Nanobody designs against S-adenosylmethionine tRNA ribosyltransferase

The binder, a 112-residue nanobody, covers a mostly helical surface near the N-terminus of S-adenosylmethionine tRNA ribosyltransferase, shown here as what may be a single domain. Two helices and their adjoining loops present small and hydrophobic residues bordered by charges of both signs. All structures and outcomes here come from computational prediction and assessment of the interface, not from measurement.

Target: MPDEAEIRDAILGLVRSRAAGKTVCPSEVARGLADDWRPLMDDVWRVAADLHDEGRLAVTQKGEAVDPRAATGPVRLGRV

Starting design: EVQLVESGGGLVQAGGSLRLSCVASGIISSNSVQAWYRQPPGNERDWVATIWKKATSYADSVKGRFTVSRDNAKNTLYLQMNSLEPEDTATYYCWDNDKEIWGQGTLVTVSS

Predicted complex (target, then binder):
């Protein structure tokens, strides 16, 4: 299981590395961790949802804010 | 304490190539998220590229022409810029998330 602290730092760093209003695909985090990255997506998702609950991460779907735990389909991660 | 120093900028003809370097003067985590930005004359700073471990991402305007890479042994971040266009003229900055620092910038001028 990947280190959750590493995932948290990566998510926050990646969203901060973008211009304001731009977003990051959660798969970018998983791809940095492993070549076979798809199995890691559940861990990335869980950490992103935690960050969202803490008010530290924006989660959107088609440009609109969503609760990551209730969303279906792809979401984007962004600055708060 | 820790500083980032960009180099490699200069004047180049359209279609040419440049490689920018960003050297850290102290210890930076090999796992830190790092990025390149650029600020065209009279405009705001724009994101160019991000690297974290083996993951890279690029602004649409540079995708396919620019490559970001990192040599952890040399504590250096690189930006290889190919097929340069006049619109790429800007001061280029590197950024490190772990230390929350920017470099001083290096000017790239692309002439037609």
């Amino acid at each position: 299981m990947p280190d959750e602290a590493e995932i948290r730092d990566a998510i926050l760093g990646l969203v901060r590395s973008r211009a304001a209003g731009k977003t990051v695909c959660p798969s970018e985090v998983a791809r940095g961790l492993a070549d076979d990255w798809r199995p890691l997506m559940d861990d990335v998702w869980r950490v992103a949802a935690d960050l969202h609950d803490e008010g530290r991460l924006a989660v959107t779907q088609k440009g609109e804010a969503v609760d990551p735990r209730a969303a279906t389909g792809p979401v984007r991660l962004g600055r708060v | 304490e820790v500083q980032l120093v960009e180099s490699g900028g200069g004047l180049v003809q359209a279609g040419g190539s440049l490689r920018l370097s960003c050297v850290a003067s102290g210890i930076i985590s090999s796992n830190s998220v790092q990025a390149w930005y650029r600020q065209p004359p009279g405009n705001e700073r724009d994101w160019v590229a991000t690297i974290w471990k083996k993951a890279t991402s690029y602004a649409d305007s540079v995708k396919g022409r620019f490559t970001v890479s990192r040599d952890n042994a040399k504590n250096t971040l690189y930006l290889q810029m190919n097929s340069l266009e006049p619109e790429d003229t800007a001061t280029y900055y590197c950024w490190d998330n772990d230390k929350e620092i920017w470099g001083q910038g290096t000017l790239v001028t692309v002439s037609s």

Numbering is sequential along each chain, not by an antibody scheme. Substitutions are always in the binder, and each design is made from and compared with the incumbent, the best so far.

Design 1. Val33His/Thr50Val/Ser57Thr. In CDR1, Val33 rests against target Gly13 and Leu14. In CDR2, Thr50 hydrogen-bonds to target Ser17 and Arg18, and Ser57 to target Arg18 and Glu28. The design ranks far lower, and the starting sequence stays. The complex cannot be modelled reliably; crowding at 33 and the lost hydroxyl at 50 are both plausible causes.

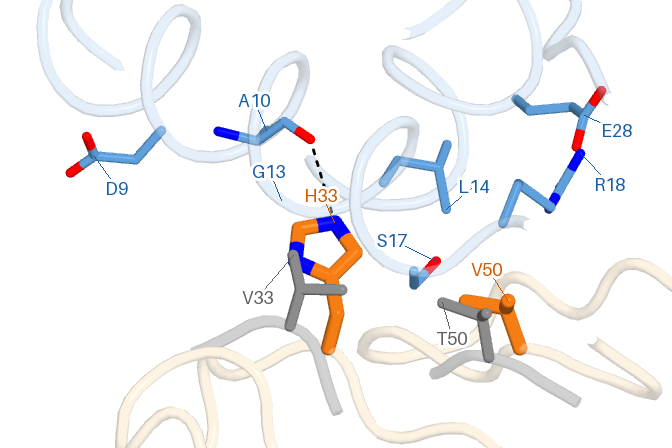
Val33His and Thr50Val near target Gly13, Leu14, Ser17 and Arg18, with old side chains gray, new ones orange and target residues blue. The close-ups each come from a single predicted structure, whose polar contacts are dashed; the discussion ignores those that don't recur across predictions.

Design 2. Asn97His/Asp98Ser. In CDR3, Asn97 touches target Gly13 and hydrogen-bonds to target Arg16, while Asp98 has no lasting contact. Predicted binding is much stronger, and this becomes the incumbent. His97 keeps those contacts, hydrogen-bonds to the side chain and backbone of target Asp9, and reaches target Leu12. Its ring probably suits the helix by combining a flat face with polar nitrogens, though removing the charge at 98 may also help.

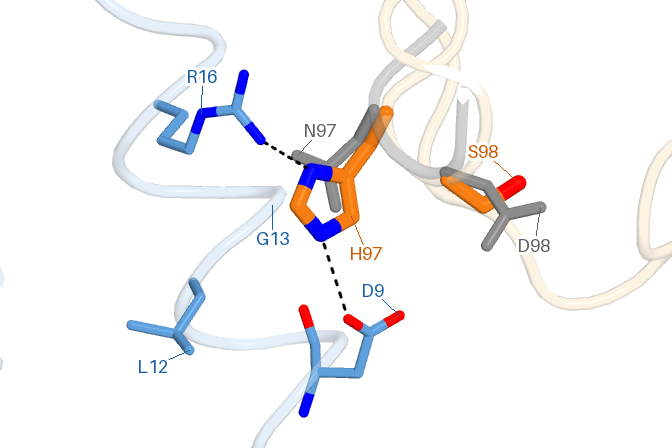
Asn97His and Asp98Ser with target Asp9, Leu12, Gly13 and Arg16.

Design 3. Val33Ile/Lys54Asp. Val33 sits against target Ala10, Gly13 and Leu14, and CDR2 Lys54 forms a salt bridge with target Asp35. The pair is predicted to be very harmful and is dropped. No dependable pose emerges. Isoleucine may overfill a close fit, and aspartate would turn an attraction into a repulsion.

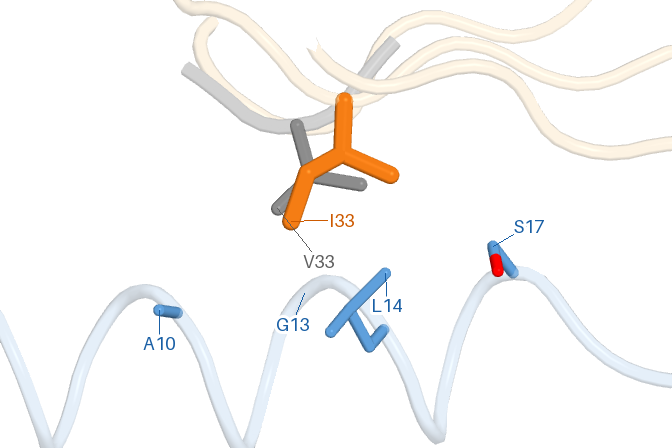
Val33Ile with target Ala10, Gly13, Leu14 and Ser17.

Design 4. Trp52Leu/Lys53Arg/Ser57Asp. In CDR2, Trp52 spans target Glu6, Ala10, Val29, Gly32 and Leu33. Lys53 pairs with target Glu6 and touches Gly32, and Ser57 hydrogen-bonds to target Arg18 and Glu28. The design ranks higher, and all three substitutions carry forward. Leu52 meets target Leu14, Gly32 and Leu33, Arg53 hydrogen-bonds to the target's Gly32 backbone, and Asp57 forms salt bridges with target Arg18 and Lys22. These polar matches may outweigh the smaller hydrophobic footprint.

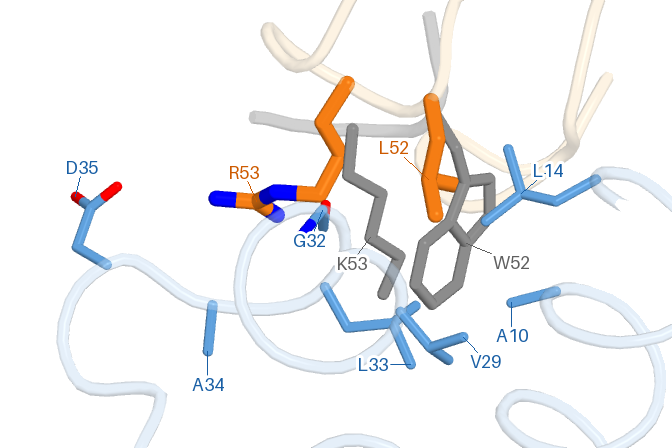
Trp52Leu and Lys53Arg with target Leu14, Val29, Gly32 and Leu33.

Design 5. Leu52Asn/His97Tyr. Leu52 lies against target Leu14, Gly32 and Leu33, and His97 along target Asp9, Leu12, Gly13 and Arg16. Predicted binding is far weaker, so Design 4 stays. The binder's placement is uncertain. An amide probably suits the leucine patch poorly, and tyrosine cannot reproduce histidine's hydrogen-bond geometry.

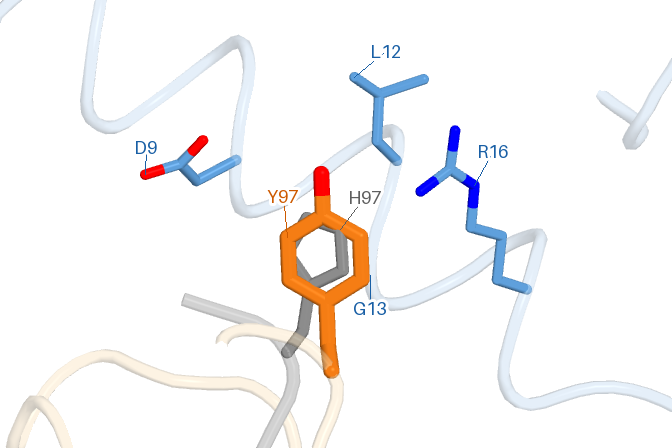
His97Tyr with target Asp9, Leu12, Gly13 and Arg16.

Design 6. Thr50Ala/Asp57Lys/Tyr58Leu. Thr50 hydrogen-bonds to target Ser17, Asp57 pairs with target Arg18 and Lys22, and CDR2 Tyr58 grazes that lysine. These substitutions are predicted to impair binding severely and are discarded. Ala50 loses the hydrogen bond, Leu58 has no stable contact, and Lys57 lies against target Arg18 without salt bridges. A positive charge in this basic patch is a likely liability.

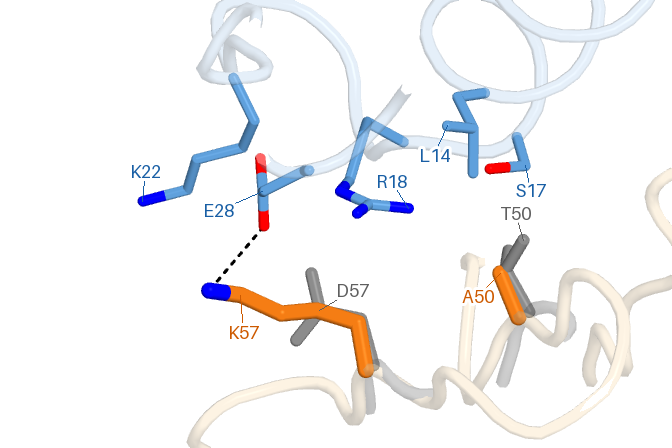
Asp57Lys and Thr50Ala with target Ser17, Arg18, Lys22 and Glu28.

Design 7. Ser29Gly/Leu52Val/Arg53Gln. CDR1 Ser29 brushes target Glu6, while Leu52 and Arg53 both cover target Gly32 and Leu33. The design ranks far below the incumbent and is set aside. With no trustworthy pose, the cause is unclear, though shorter side chains at 52 and 53 may fall short of their partners.

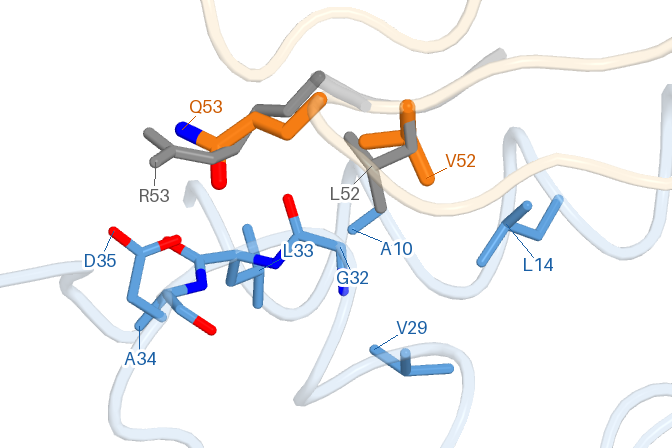
Arg53Gln and Leu52Val with target Leu14, Gly32, Leu33 and Asp35.

Design 8. Val33Pro/Arg53Asn/Glu100Leu. Val33 contacts target Ala10, Gly13 and Leu14, Arg53 bonds to the target's Gly32 backbone, and CDR3 Glu100 has no persistent partner. Predicted binding weakens sharply, leaving Design 4 in place. The binding mode is unresolved. Proline could distort the backbone, and asparagine lacks arginine's reach.

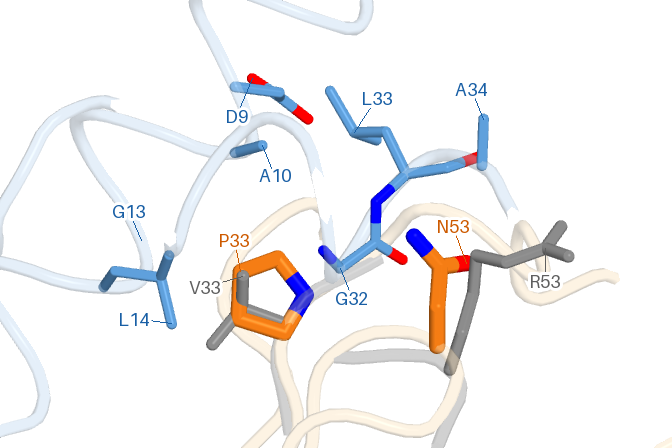
Val33Pro and Arg53Asn, laid onto the earlier design's pose, with target Gly13, Leu14, Gly32 and Leu33.

Design 9. Asn31Ile/His97Asp. CDR1 Asn31 hydrogen-bonds to target Glu6 and touches target Leu33; His97 bonds to the target's Asp9 backbone. The design ranks lower and is not kept. Ile31 contacts both of Asn31's partners without the hydrogen bond. Asp97 gains a salt bridge with target Arg16 but leaves Asp9 and Leu12, and binder Ser98 loses its bond to target Asp9. The new charge pair may not repay the lost coverage.

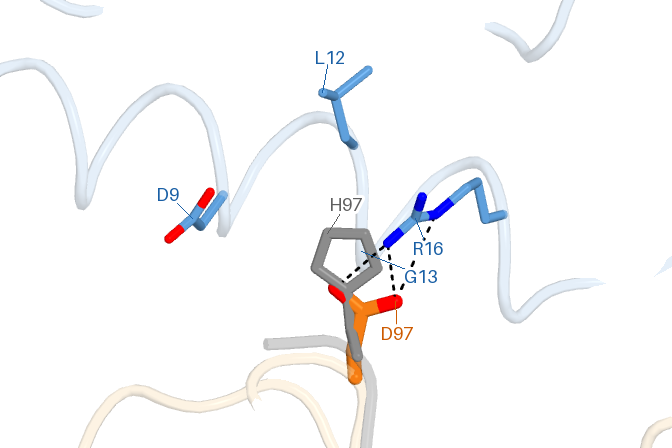
His97Asp with target Asp9, Leu12, Gly13 and Arg16.

Design 10. Asp57Glu/His97Tyr/Glu100Thr. Asp57 pairs with target Arg18 and Lys22, His97 bonds to target Asp9, and Glu100 has no regular contact. Predicted binding is weaker, and the incumbent holds. Glu57 loses the salt bridges and approaches the like charge of target Glu28, suggesting that length matters as well as charge. Tyr97 lies along the helix without a hydrogen bond, and Thr100 finds no partner.

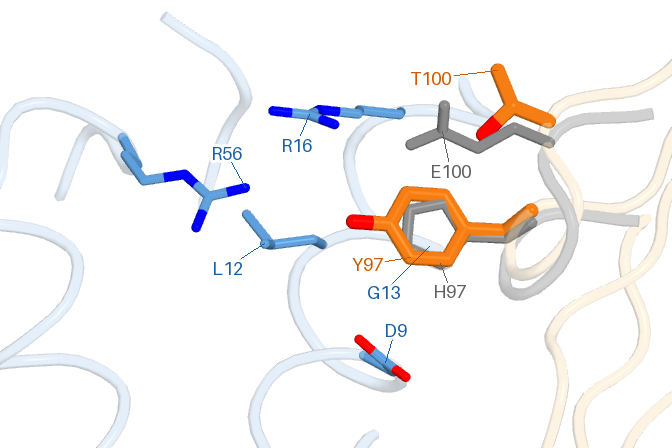
His97Tyr and Glu100Thr with target Asp9, Leu12, Gly13, Arg16 and Arg56.

Design 11. Arg53Leu/Trp95Arg/His97Glu. Arg53 bonds to the target's Gly32 backbone, CDR3 Trp95 touches target Ser17, and His97 covers the target helix from Asp9 to Arg16. The combination is predicted to be very harmful and is dropped. Leu53 only skims the target, Arg95 disengages, and Glu97 shifts from target Asp9 toward Arg16 and Ser17. Framework Tyr37 also loses target Ser17, so the damage appears widespread.

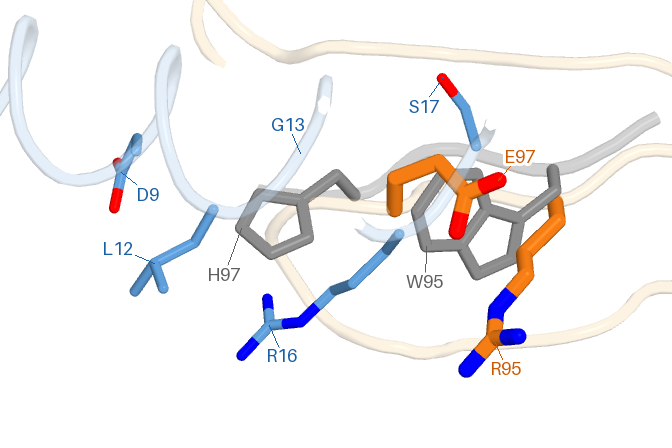
His97Glu and Trp95Arg with target Asp9, Gly13, Arg16 and Ser17.

Design 12. Asn31Ile/Ala55Leu/Lys99Tyr. Asn31 contacts target Glu6 and Leu33, CDR2 Ala55 grazes target Gly32, and CDR3 Lys99 has no lasting contact. Together these are predicted to improve binding, and this becomes the incumbent. Ile31 extends to target Pro2 and Leu55 reaches target Leu14, while Tyr99 stays unengaged. Binder Arg53 adds bonds to the target backbone at Arg31 and Ala34. Extra hydrophobic contact and a better-seated CDR2 may explain the gain; Ile31, also present in Design 9, does not guarantee one.

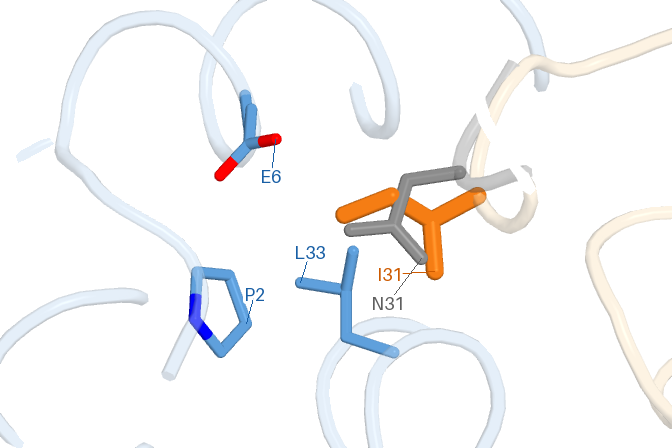
Asn31Ile with target Pro2, Glu6 and Leu33.

Design 13. Arg53Ile/Leu55Met/Ser98Asn. Arg53 bonds to the target backbone at Arg31, Gly32 and Ala34 and pairs with target Asp35. Leu55 touches target Leu14, and Ser98 hydrogen-bonds to target Asp9. The design ranks lower, so Design 12 stays. Met55 keeps its contact, but Ile53 touches only target Leu33 and Asn98 meets target Asp9 without bonding. The missing polar interactions probably account for the decline.

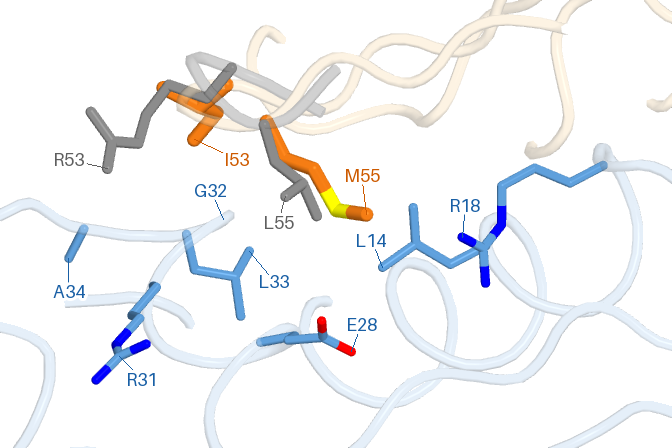
Arg53Ile and Leu55Met with target Leu14, Arg31, Gly32, Leu33 and Ala34.

Design 14. Ile31Asn/Leu55Val/Ser98Asp. Ile31 lies against target Pro2, Glu6 and Leu33, Leu55 against target Leu14, and Ser98 bonds to target Asp9. Predicted binding is much weaker, and none is retained. Asn31 regains its bond to target Glu6 but loses Pro2, and Val55 moves to target Arg31 and Gly32. Asp98 sits near target Asp9, where repulsion likely compounds the lost hydrophobic contacts.

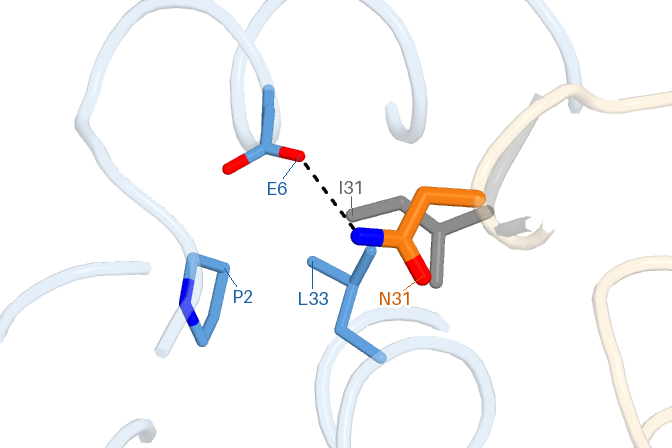
Ile31Asn with target Pro2, Glu6 and Leu33.

Design 15. Arg53Tyr/Lys54Arg. Arg53 holds the target backbone at Arg31, Gly32 and Ala34, and both residues pair with target Asp35. The substitutions are predicted to impair binding and are left behind. Arg54 preserves its salt bridge, while Tyr53 hydrogen-bonds to target Asp35 but not to the backbone. A single hydroxyl seems a poor replacement for arginine's charged, multi-donor tip.

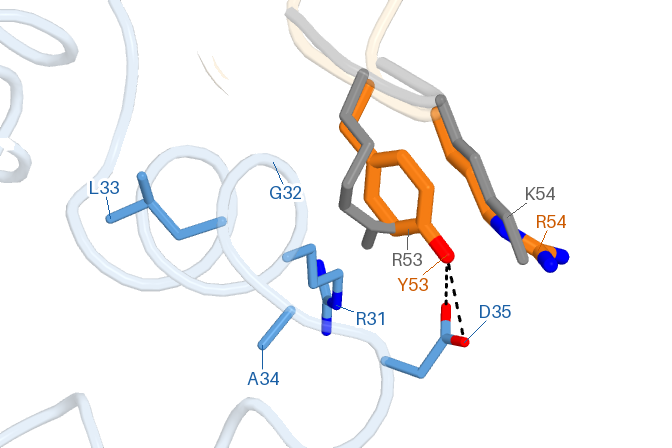
Arg53Tyr and Lys54Arg with target Arg31, Gly32, Ala34 and Asp35.

Design 16. Thr50Val/Arg53Gln/Asp57Asn. Thr50 hydrogen-bonds to target Ser17, Arg53 engages the target from Arg31 to Asp35, and Asp57 pairs with target Arg18 and Lys22. The design ranks far lower, and the incumbent stands. Gln53 still bonds to the target backbone, at Gly32 and Leu33, but the salt bridges at 53 and 57 disappear, as does the hydrogen bond at 50. Similar shapes apparently cannot replace the charges and hydroxyl.

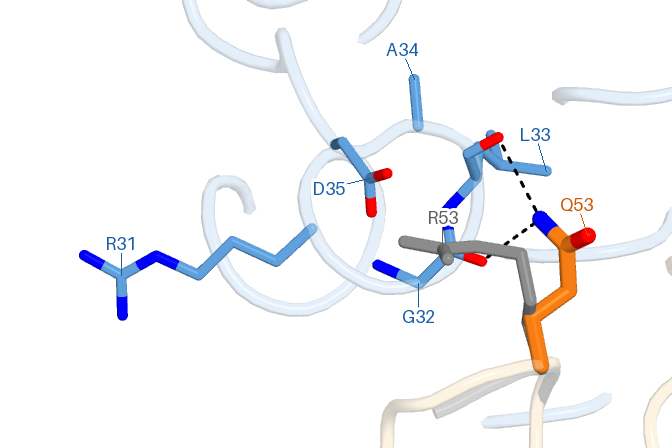
Arg53Gln with target Arg31, Gly32, Leu33, Ala34 and Asp35.

Design 17. Ile31Asn/His97Gln. Ile31 touches target Pro2, Glu6 and Leu33; His97 lies along target Asp9, Leu12 and Gly13, hydrogen-bonding to Asp9. Predicted binding is weaker, and the pair is dropped. Asn31 trades target Pro2 for a bond to Glu6, and Gln97 keeps the packing without the hydrogen bond. Binder Arg53 also releases target Arg31 and Gly32, so part of the cost may be indirect.

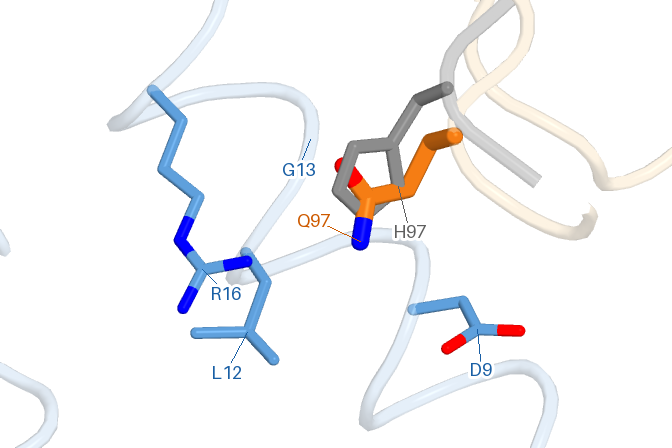
His97Gln with target Asp9, Leu12, Gly13 and Arg16.

Design 18. Val33Leu/Leu55Ser/Asp57Arg. Val33 and Leu55 both contact target Leu14, and Asp57 pairs with target Arg18 and Lys22. The design ranks far lower and is discarded. No reliable complex is predicted. Crowding at 33, lost hydrophobic contact at 55 and charge reversal at 57 could each contribute.

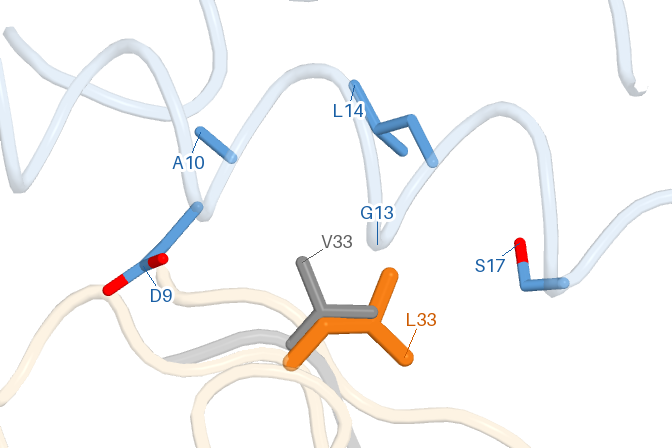
Val33Leu with target Ala10, Gly13, Leu14 and Ser17.

Design 12 is the best overall, with a confidently modelled interface and much stronger predicted binding than the start. It carries Asn31Ile/Trp52Leu/Lys53Arg/Ala55Leu/Ser57Asp/Asn97His/Asp98Ser/Lys99Tyr.

Final design: EVQLVESGGGLVQAGGSLRLSCVASGIISSISVQAWYRQPPGNERDWVATILRKLTDYADSVKGRFTVSRDNAKNTLYLQMNSLEPEDTATYYCWDHSYEIWGQGTLVTVSS

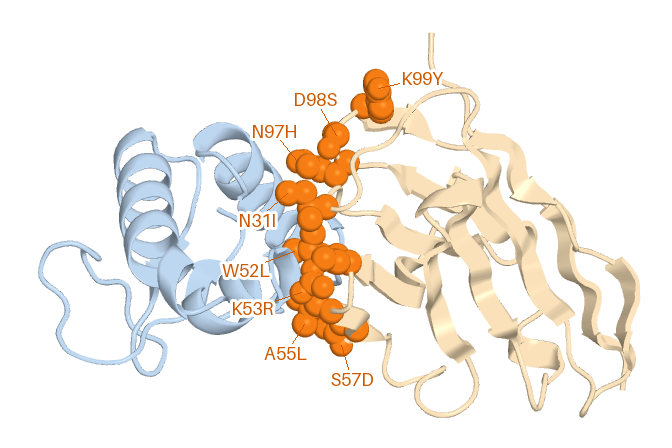
The final complex, with the target pale blue, the binder pale orange and side chains that differ from the start as orange spheres.

The predictions favor a compact hydrophobic center bordered by matched polar groups, although no substitution is tested alone. At the center, they favor Val33 against target Ala10, Gly13 and Leu14, with Leu52 and Leu55 also covering that leucine and Ile31 reaching target Pro2 and Leu33. Around it, they favor Arg53 for the target backbone at Arg31, Gly32 and Ala34, a positive residue at 54 for target Asp35, and the short acid Asp57 for target Arg18 and Lys22. Thr50 and framework Tyr37 hydrogen-bond to target Ser17, with framework Trp47 packed alongside. His97 and Ser98 supply hydrogen bonds to target Asp9, while Tyr99 has no evident interface role.

The predictions argue against replacing Val33, since every design that does so loses a reliable pose. They also disfavor smaller side chains at 52, loss of the hydroxyl at 50, uncharged residues at 53, a longer acid or positive charge at 57, and acids at 54, 97 or 98.